# A minibinder against lysine-specific demethylase 6A

The starting design is a 70-residue helical binder that rests its first and third helices on lysine-specific demethylase 6A from Polyphaga.

Target sequence: MSKTTSRAEDTDDISMTAQELHVLSELDSRQYGFLLLNLPENSKKKALVQKAVKYLQMMVVQARRQQKVQNENEPNNCQMKNISIDPKTWVKLGHFHLLLEDYRKALSAYQMFYKTQAENHWQDTTFLYGLGLVYFHFNAFQW

Starting design: SLSEEQKINLKKAEDFMTELLERFKLSEEAIEMAREFIREARKAETEEELKKASELFKKAFEKIMEELDN

Structure prediction before any mutation:
């Protein structure tokens, strides 16, 4: 798939190969401390994770814009379903930010997952592990 | 003494540990480790006490995650 993917949104278009998506699909909080993205030998994988963060953040921004427009057009009535983001978007953002050692952004993303999945988040052990690592980090590095 | 931000972060860690204890059936060892952290977190007023609480959090949290993986 080396052809140009021309789309209506040409600016900031982010594309990923199937292999890149596969690599990303295997990354979660459990690699923290083992996959050291800030080492020079991991610079390629770090760039891939940073690209994934930008992609997911763009999806979140677009979903929020569409939800805002819809709320203004349909203030009540069956507007609930439509532009919802895949719930796993937040936990993936949390994992990627954690692996990049962006702890405040990881916390923010994990907290959004907690809010949007209040009954199901306790079943996701990689989420629990990532959130705990973030809380530990904030308490360990404030001296 | 601890800053307001440090107190907030320590309280968040305490609440998280409390929720783990409420949600999961854990061994007596994990429960006691978690309770030890909570006791130290509640009385921590200095940076040294914060360090002690942080180490206890890490030990309890690692034990709990090991049990949840099984």
């Amino acid at each position: 798939m080396s052809k140009t993917t021309s789309r209506a949104e040409d600016t900031d278009d982010i594309s990923m190969t199937a292999q890149e998506l596969h690599v990303l699909s295997e990354l979660d909080s459990r690699q923290y401390g083992f996959l050291l993205l800030n080492l020079p030998e991991n610079s390629k994988k770090k760039a891939l994770v940073q690209k994934a963060v930008k992609y997911l953040q763009m999806m979140v921004v677009q979903a929020r814009r569409q939800q805002k427009v819809q709320n203004e057009n349909e203030p009540n009535n069956c507007q609930m379903k439509n532009i919802s983001i895949d719930p796993k978007t937040w936990v993936k953002l949390g994992h990627f930010h954690l692996l990049l050692e962006d702890y405040r952004k990881a916390l923010s993303a994990y907290q959004m997952f907690y809010k949007t999945q209040a009954e199901n988040h306790w079943q996701d052990t990689t989420f629990l592990y990532g959130l705990g690592l973030v809380y530990f980090h904030f308490n360990a590095f404030q001296w | 003494s601890l800053s307001e931000e440090q107190k907030i972060n320590l309280k968040k860690a305490e609440d998280f540990m409390t929720e783990l204890l409420e949600r999961f059936k854990l061994s007596e060892e994990a429960i006691e480790m978690a309770r030890e952290f909570i006791r130290e977190a509640r009385k921590a007023e200095t940076e040294e006490e914060l360090k002690k609480a942080s180490e206890l959090f890490k030990k309890a949290f690692e034990k709990i995650m090991e049990e949840l993986d099984n």

In the middle, the binder's Phe16, Phe57 and Phe61 gather around the target's Gly132, whose lack of a side chain leaves room for rings. At one end, binder residues Glu19, Leu20, Arg23 and Phe24 surround the target's Trp122. The binder's Glu5 and Asp69 form salt bridges with the target's Arg104 and Arg30, respectively.

All structures and binding outcomes here are computer predictions, not measurements. Each step mutates the template, the best binder so far, and its mutations are kept only if it ranks better.

## The flanks of the interface

What comes of changing asparagine 9 to valine and leucine 10 to proline? Predicted binding is reduced. In helix 1, Asn9 lies against the target's Phe138, and Leu10's backbone hydrogen-bonds to its Asn139. The variant cannot be placed reliably, perhaps because proline distorts the helix.

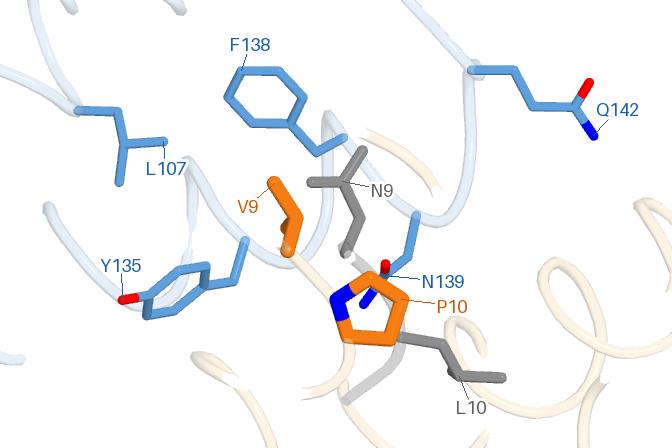
Asparagine 9 to valine and leucine 10 to proline near the target's Phe138 and Asn139, with old side chains gray, new ones orange and target residues blue. Throughout, dashed lines are the polar contacts of just the one model drawn; the text follows the consensus of the predictions, so the two can differ.

How do lysine 51 to aspartate and leucine 68 to alanine fare in helix 3? They score below the template. Lys51 has no consistent target partner, and Leu68 only grazes the target's Leu128. Such sparse contacts do not explain why the variant's position becomes uncertain.

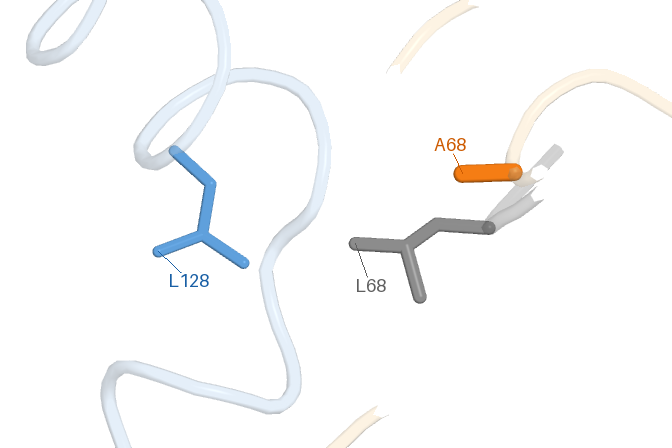
Leucine 68 to alanine beside the target's Leu128.

What about asparagine 9 to serine with leucine 50 to tyrosine? The pair is expected to hurt binding, and no clear arrangement emerges. Serine may cover less of the target's Phe138, while tyrosine adds bulk where Leu50 merely brushes its Asn139.

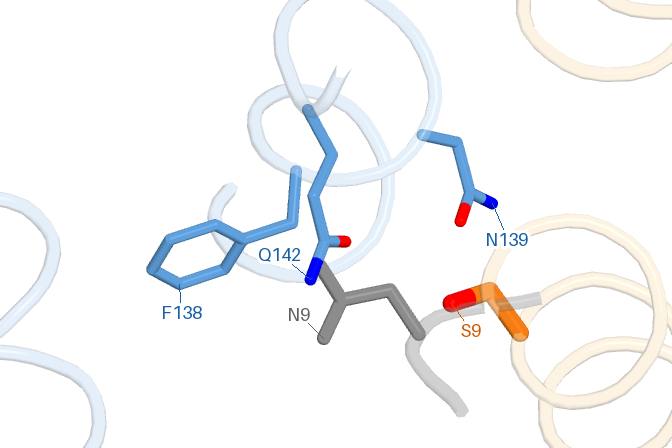
Asparagine 9 to serine near the target's Phe138 and Asn139.

## The aromatic surface

Suppose helix 1 takes leucine 20 to alanine and arginine 23 to asparagine? The design ranks far worse. Both original side chains lean on the target's Trp122. Shortening them together probably uncovers its broad ring, though the resulting complex is too uncertain to tell.

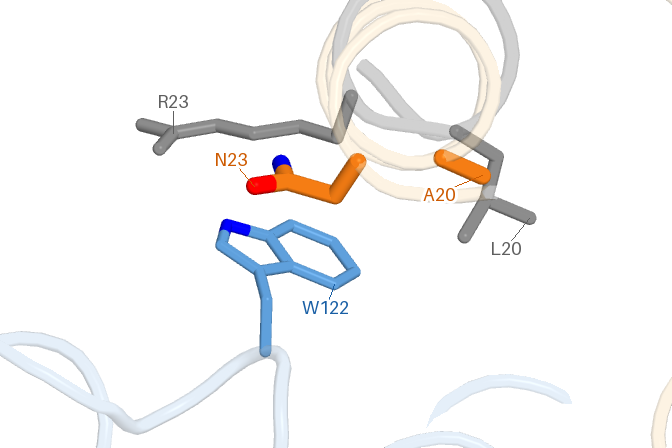
Leucine 20 to alanine and arginine 23 to asparagine at the target's Trp122.

And asparagine 9 to alanine with lysine 12 to proline? These mutations are predicted to diminish binding, with no dependable fit. Alanine offers little to the target's Phe138, and proline may kink helix 1 where Lys12 meets the target's Tyr135.

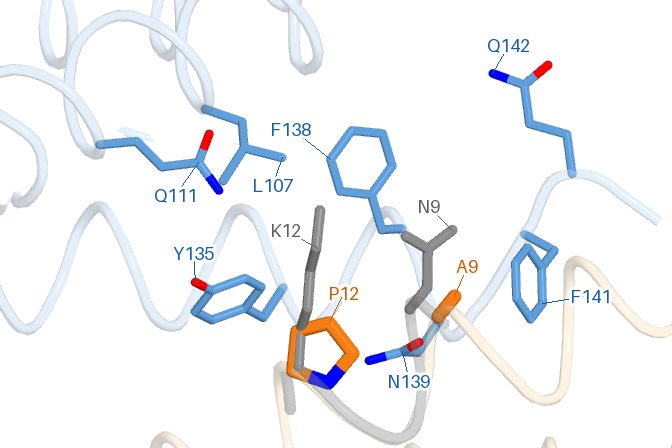
Asparagine 9 to alanine and lysine 12 to proline near the target's Phe138 and Tyr135.

What follows from phenylalanine 16 to arginine and aspartate 69 to glycine? Predicted binding falls sharply, and the binder's placement is unresolved. Arginine would bring charge to the patch Phe16 covers, the target's Leu131, Gly132 and Tyr135. Glycine also removes helix 3's salt bridge to the target's Arg30.

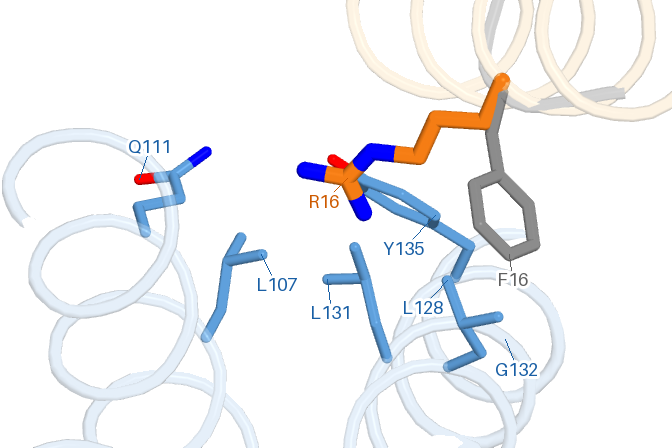
Phenylalanine 16 to arginine, laid onto the earlier design's pose, near the target's Leu131, Gly132 and Tyr135.

How does the binder respond to phenylalanine 16 to alanine and phenylalanine 57 to arginine? It scores far below the template. Phe57 rests on the target's Gly132 and Phe136, so two central rings go at once. A cavity and a buried charge could explain the lack of a convincing complex.

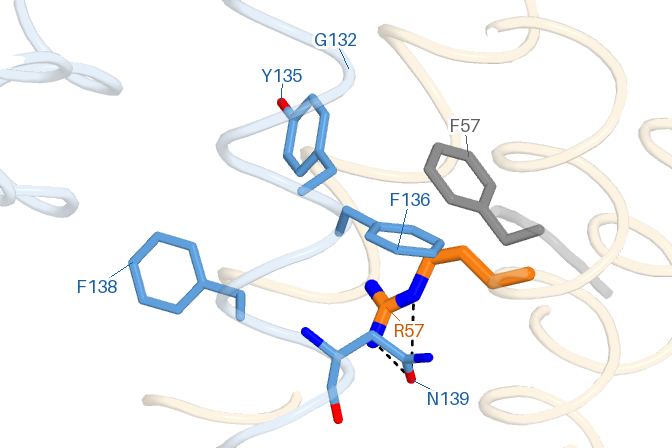
Phenylalanine 57 to arginine near the target's Gly132 and Phe136.

What happens with leucine 10 to asparagine and lysine 58 to phenylalanine? The variant ranks worse and finds no settled position. Asparagine suits helices less than leucine does, and a rigid ring may not reproduce the way Lys58's flexible chain lies on the target's Phe136.

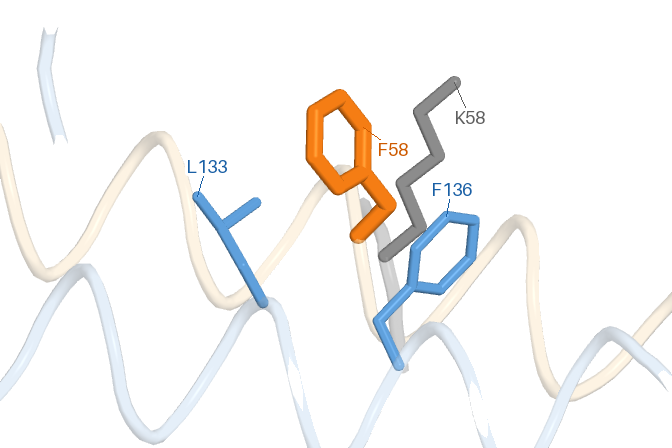
Lysine 58 to phenylalanine near the target's Leu133 and Phe136.

Where do phenylalanine 16 to leucine and lysine 58 to asparagine lead? They are expected to hurt binding badly, and the docking is doubtful. Leucine is hydrophobic but lacks a flat face for the target's Gly132 and Tyr135, while asparagine may fall short of its Phe136.

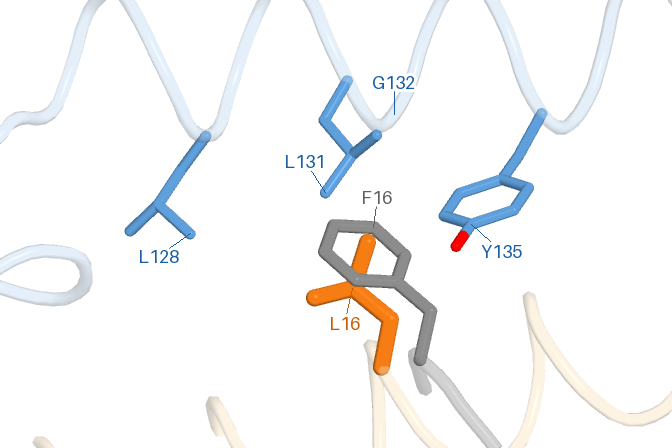
Phenylalanine 16 to leucine near the target's Leu131, Gly132 and Tyr135.

## The rim and helix 3

What is the effect of arginine 23 to leucine with glutamate 47 to alanine? Predicted binding is reduced, with no trustworthy structure. Glu47, in helix 3, hardly reaches the target's Gln142, so suspicion falls on the lost arginine contact with its Trp122, though neither mutation is tried alone.

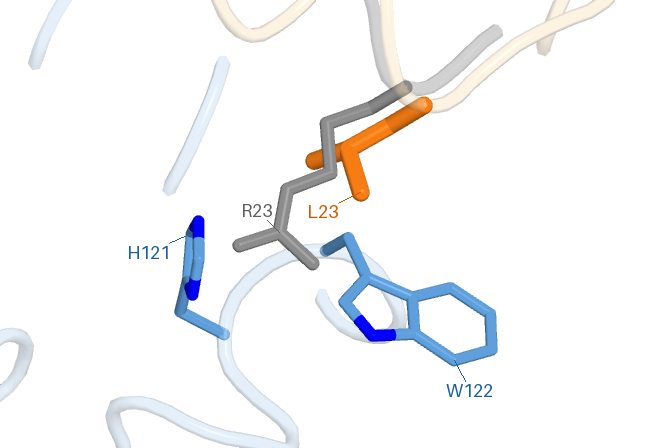
Arginine 23 to leucine beside the target's His121 and Trp122.

How about glutamine 6 to histidine and serine 54 to leucine? Predicted binding is essentially unchanged, so the template stays. In helix 1, His6 touches the target's Gln142 as glutamine does. Leu54 keeps serine's contacts with the target's Asn139 and Ala140 and also reaches its Phe136. The extra contact brings no evident net gain.

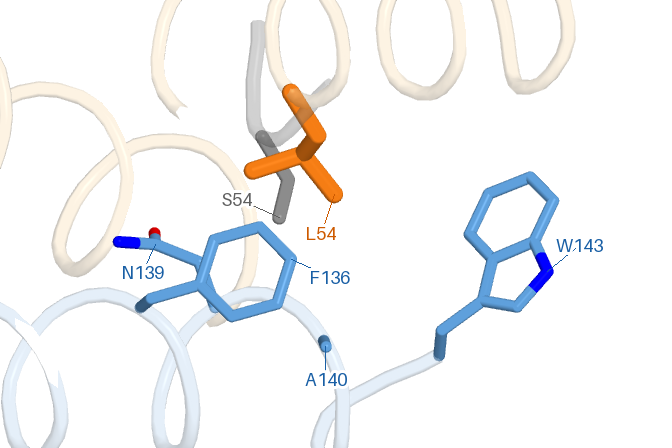
Serine 54 to leucine near the target's Phe136, Asn139 and Ala140.

What do arginine 23 to lysine and phenylalanine 57 to lysine do? They are predicted to diminish binding greatly, leaving the fit undetermined. The first retains a positive charge by the target's Trp122. The second puts a charge against its nonpolar Gly132 and Phe136, which seems the likelier problem.

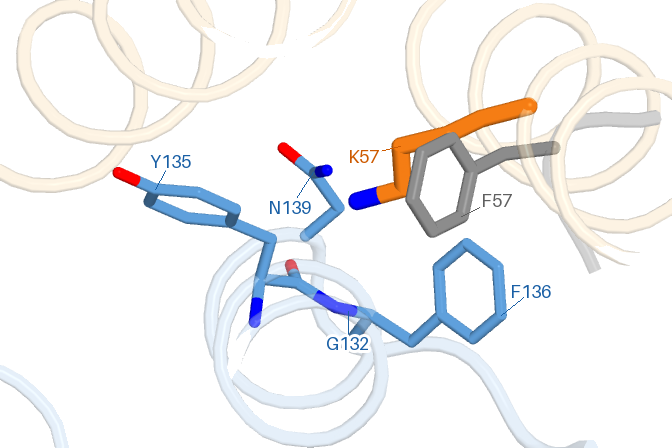
Phenylalanine 57 to lysine near the target's Gly132 and Phe136.

How do leucine 10 to tyrosine and phenylalanine 24 to isoleucine compare? They score below the template, without a well-defined complex. From the loop after helix 1, Phe24 contacts the target's Trp122 and Leu128. Branched isoleucine may fit there less well than a flat ring, or tyrosine may crowd the region near the target's Asn139.

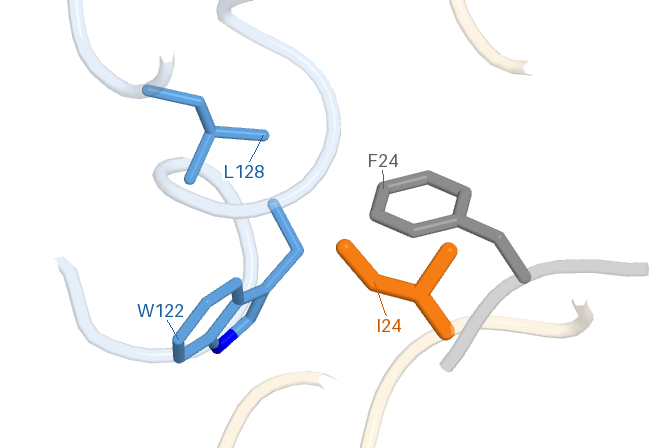
Phenylalanine 24 to isoleucine near the target's Trp122 and Leu128.

What if helix 3 takes glutamate 47 to aspartate and lysine 58 to isoleucine? The design ranks worse and its orientation is unclear. Position 47 is peripheral, so the loss may come from replacing lysine's long chain on the target's Phe136.

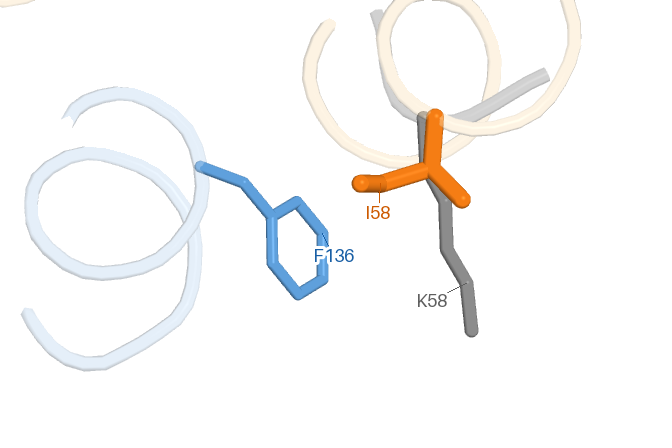
Lysine 58 to isoleucine beside the target's Phe136.

And leucine 10 to histidine with phenylalanine 57 to leucine? Predicted binding is much reduced, with no reliable placement. Leucine adds no charge over the target's Gly132 and Phe136, suggesting that ring shape matters too. The histidine, near the target's Asn139, could share the blame.

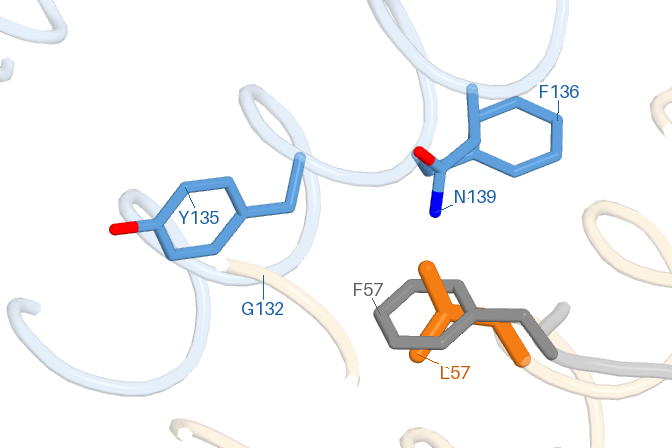
Phenylalanine 57 to leucine near the target's Gly132 and Phe136.

## Helix 1 and the following loop

What results from lysine 12 to glutamine and arginine 23 to histidine? The design ranks far better and becomes the template. Gln12 lies on the target's Tyr135, as lysine did. His23 keeps the contact with the target's Trp122 and adds a hydrogen bond to it, while the binder's Gln6 leaves the target's Gln142. A compact polar ring may suit tryptophan, and shedding two positive charges may help, but the mutations' shares cannot be separated.

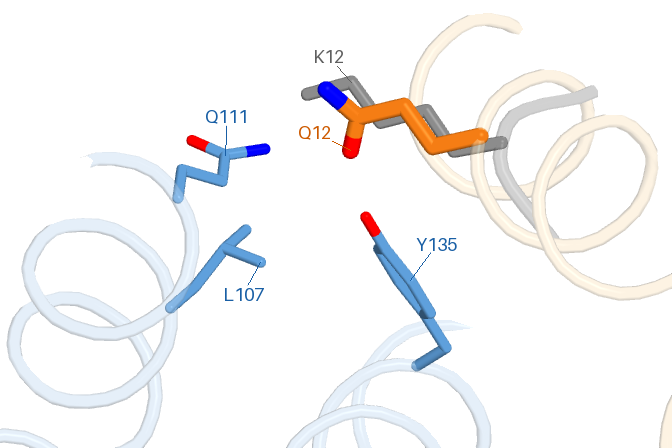
Lysine 12 to glutamine near the target's Gln111 and Tyr135.

On this template, what do phenylalanine 24 to histidine and phenylalanine 37 to tyrosine bring? They are predicted to boost binding, and both are kept. His24 trades phenylalanine's packing on the target's Trp122 and Leu128 for a hydrogen bond to that tryptophan's backbone. That bond is a plausible cause, although position 37 in helix 2, which has no lasting target contact before or after, could act through the fold.

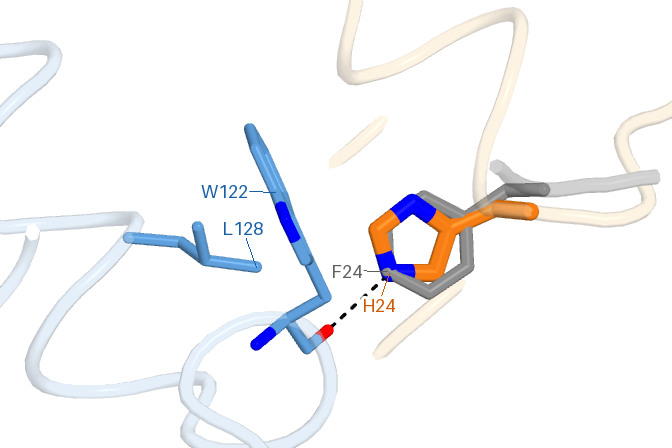
Phenylalanine 24 to histidine near the target's Trp122 and Leu128.

## The whole interface

The best design carries Gln12, His23, His24 and Tyr37. It scores far above the start, and its interface is modelled with confidence.

Final design: SLSEEQKINLKQAEDFMTELLEHHKLSEEAIEMAREYIREARKAETEEELKKASELFKKAFEKIMEELDN

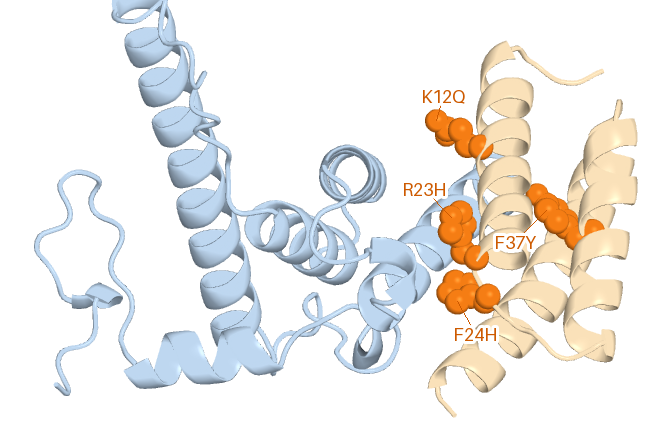
The final complex, with the target pale blue, the binder pale orange and side chains that differ from the start as orange spheres.

The predictions favor an aromatic centre, with binder Phe16, Phe57 and Phe61 around the target's Gly132. Every variant replacing Phe16 or Phe57, even with leucine, ranks far worse, though each carries a second mutation. Lys58's long chain appears to suit the target's Phe136.

At the target's Trp122, they favor Leu20 alongside polar rings at binder positions 23 and 24. In the final model His24 bonds to the target's backbone, while His23 packs without the hydrogen bond seen earlier. Neutral Gln12 suits the target's Tyr135, and the binder's Asn9, Leu10 and Ser54 hydrogen-bond with its Asn139. The acidic Glu5 and Asp69 keep their salt bridges at the edges.

The predictions argue against prolines in helix 1, charged or smaller side chains in the centre, and trimming the side chains that cover the target's Trp122.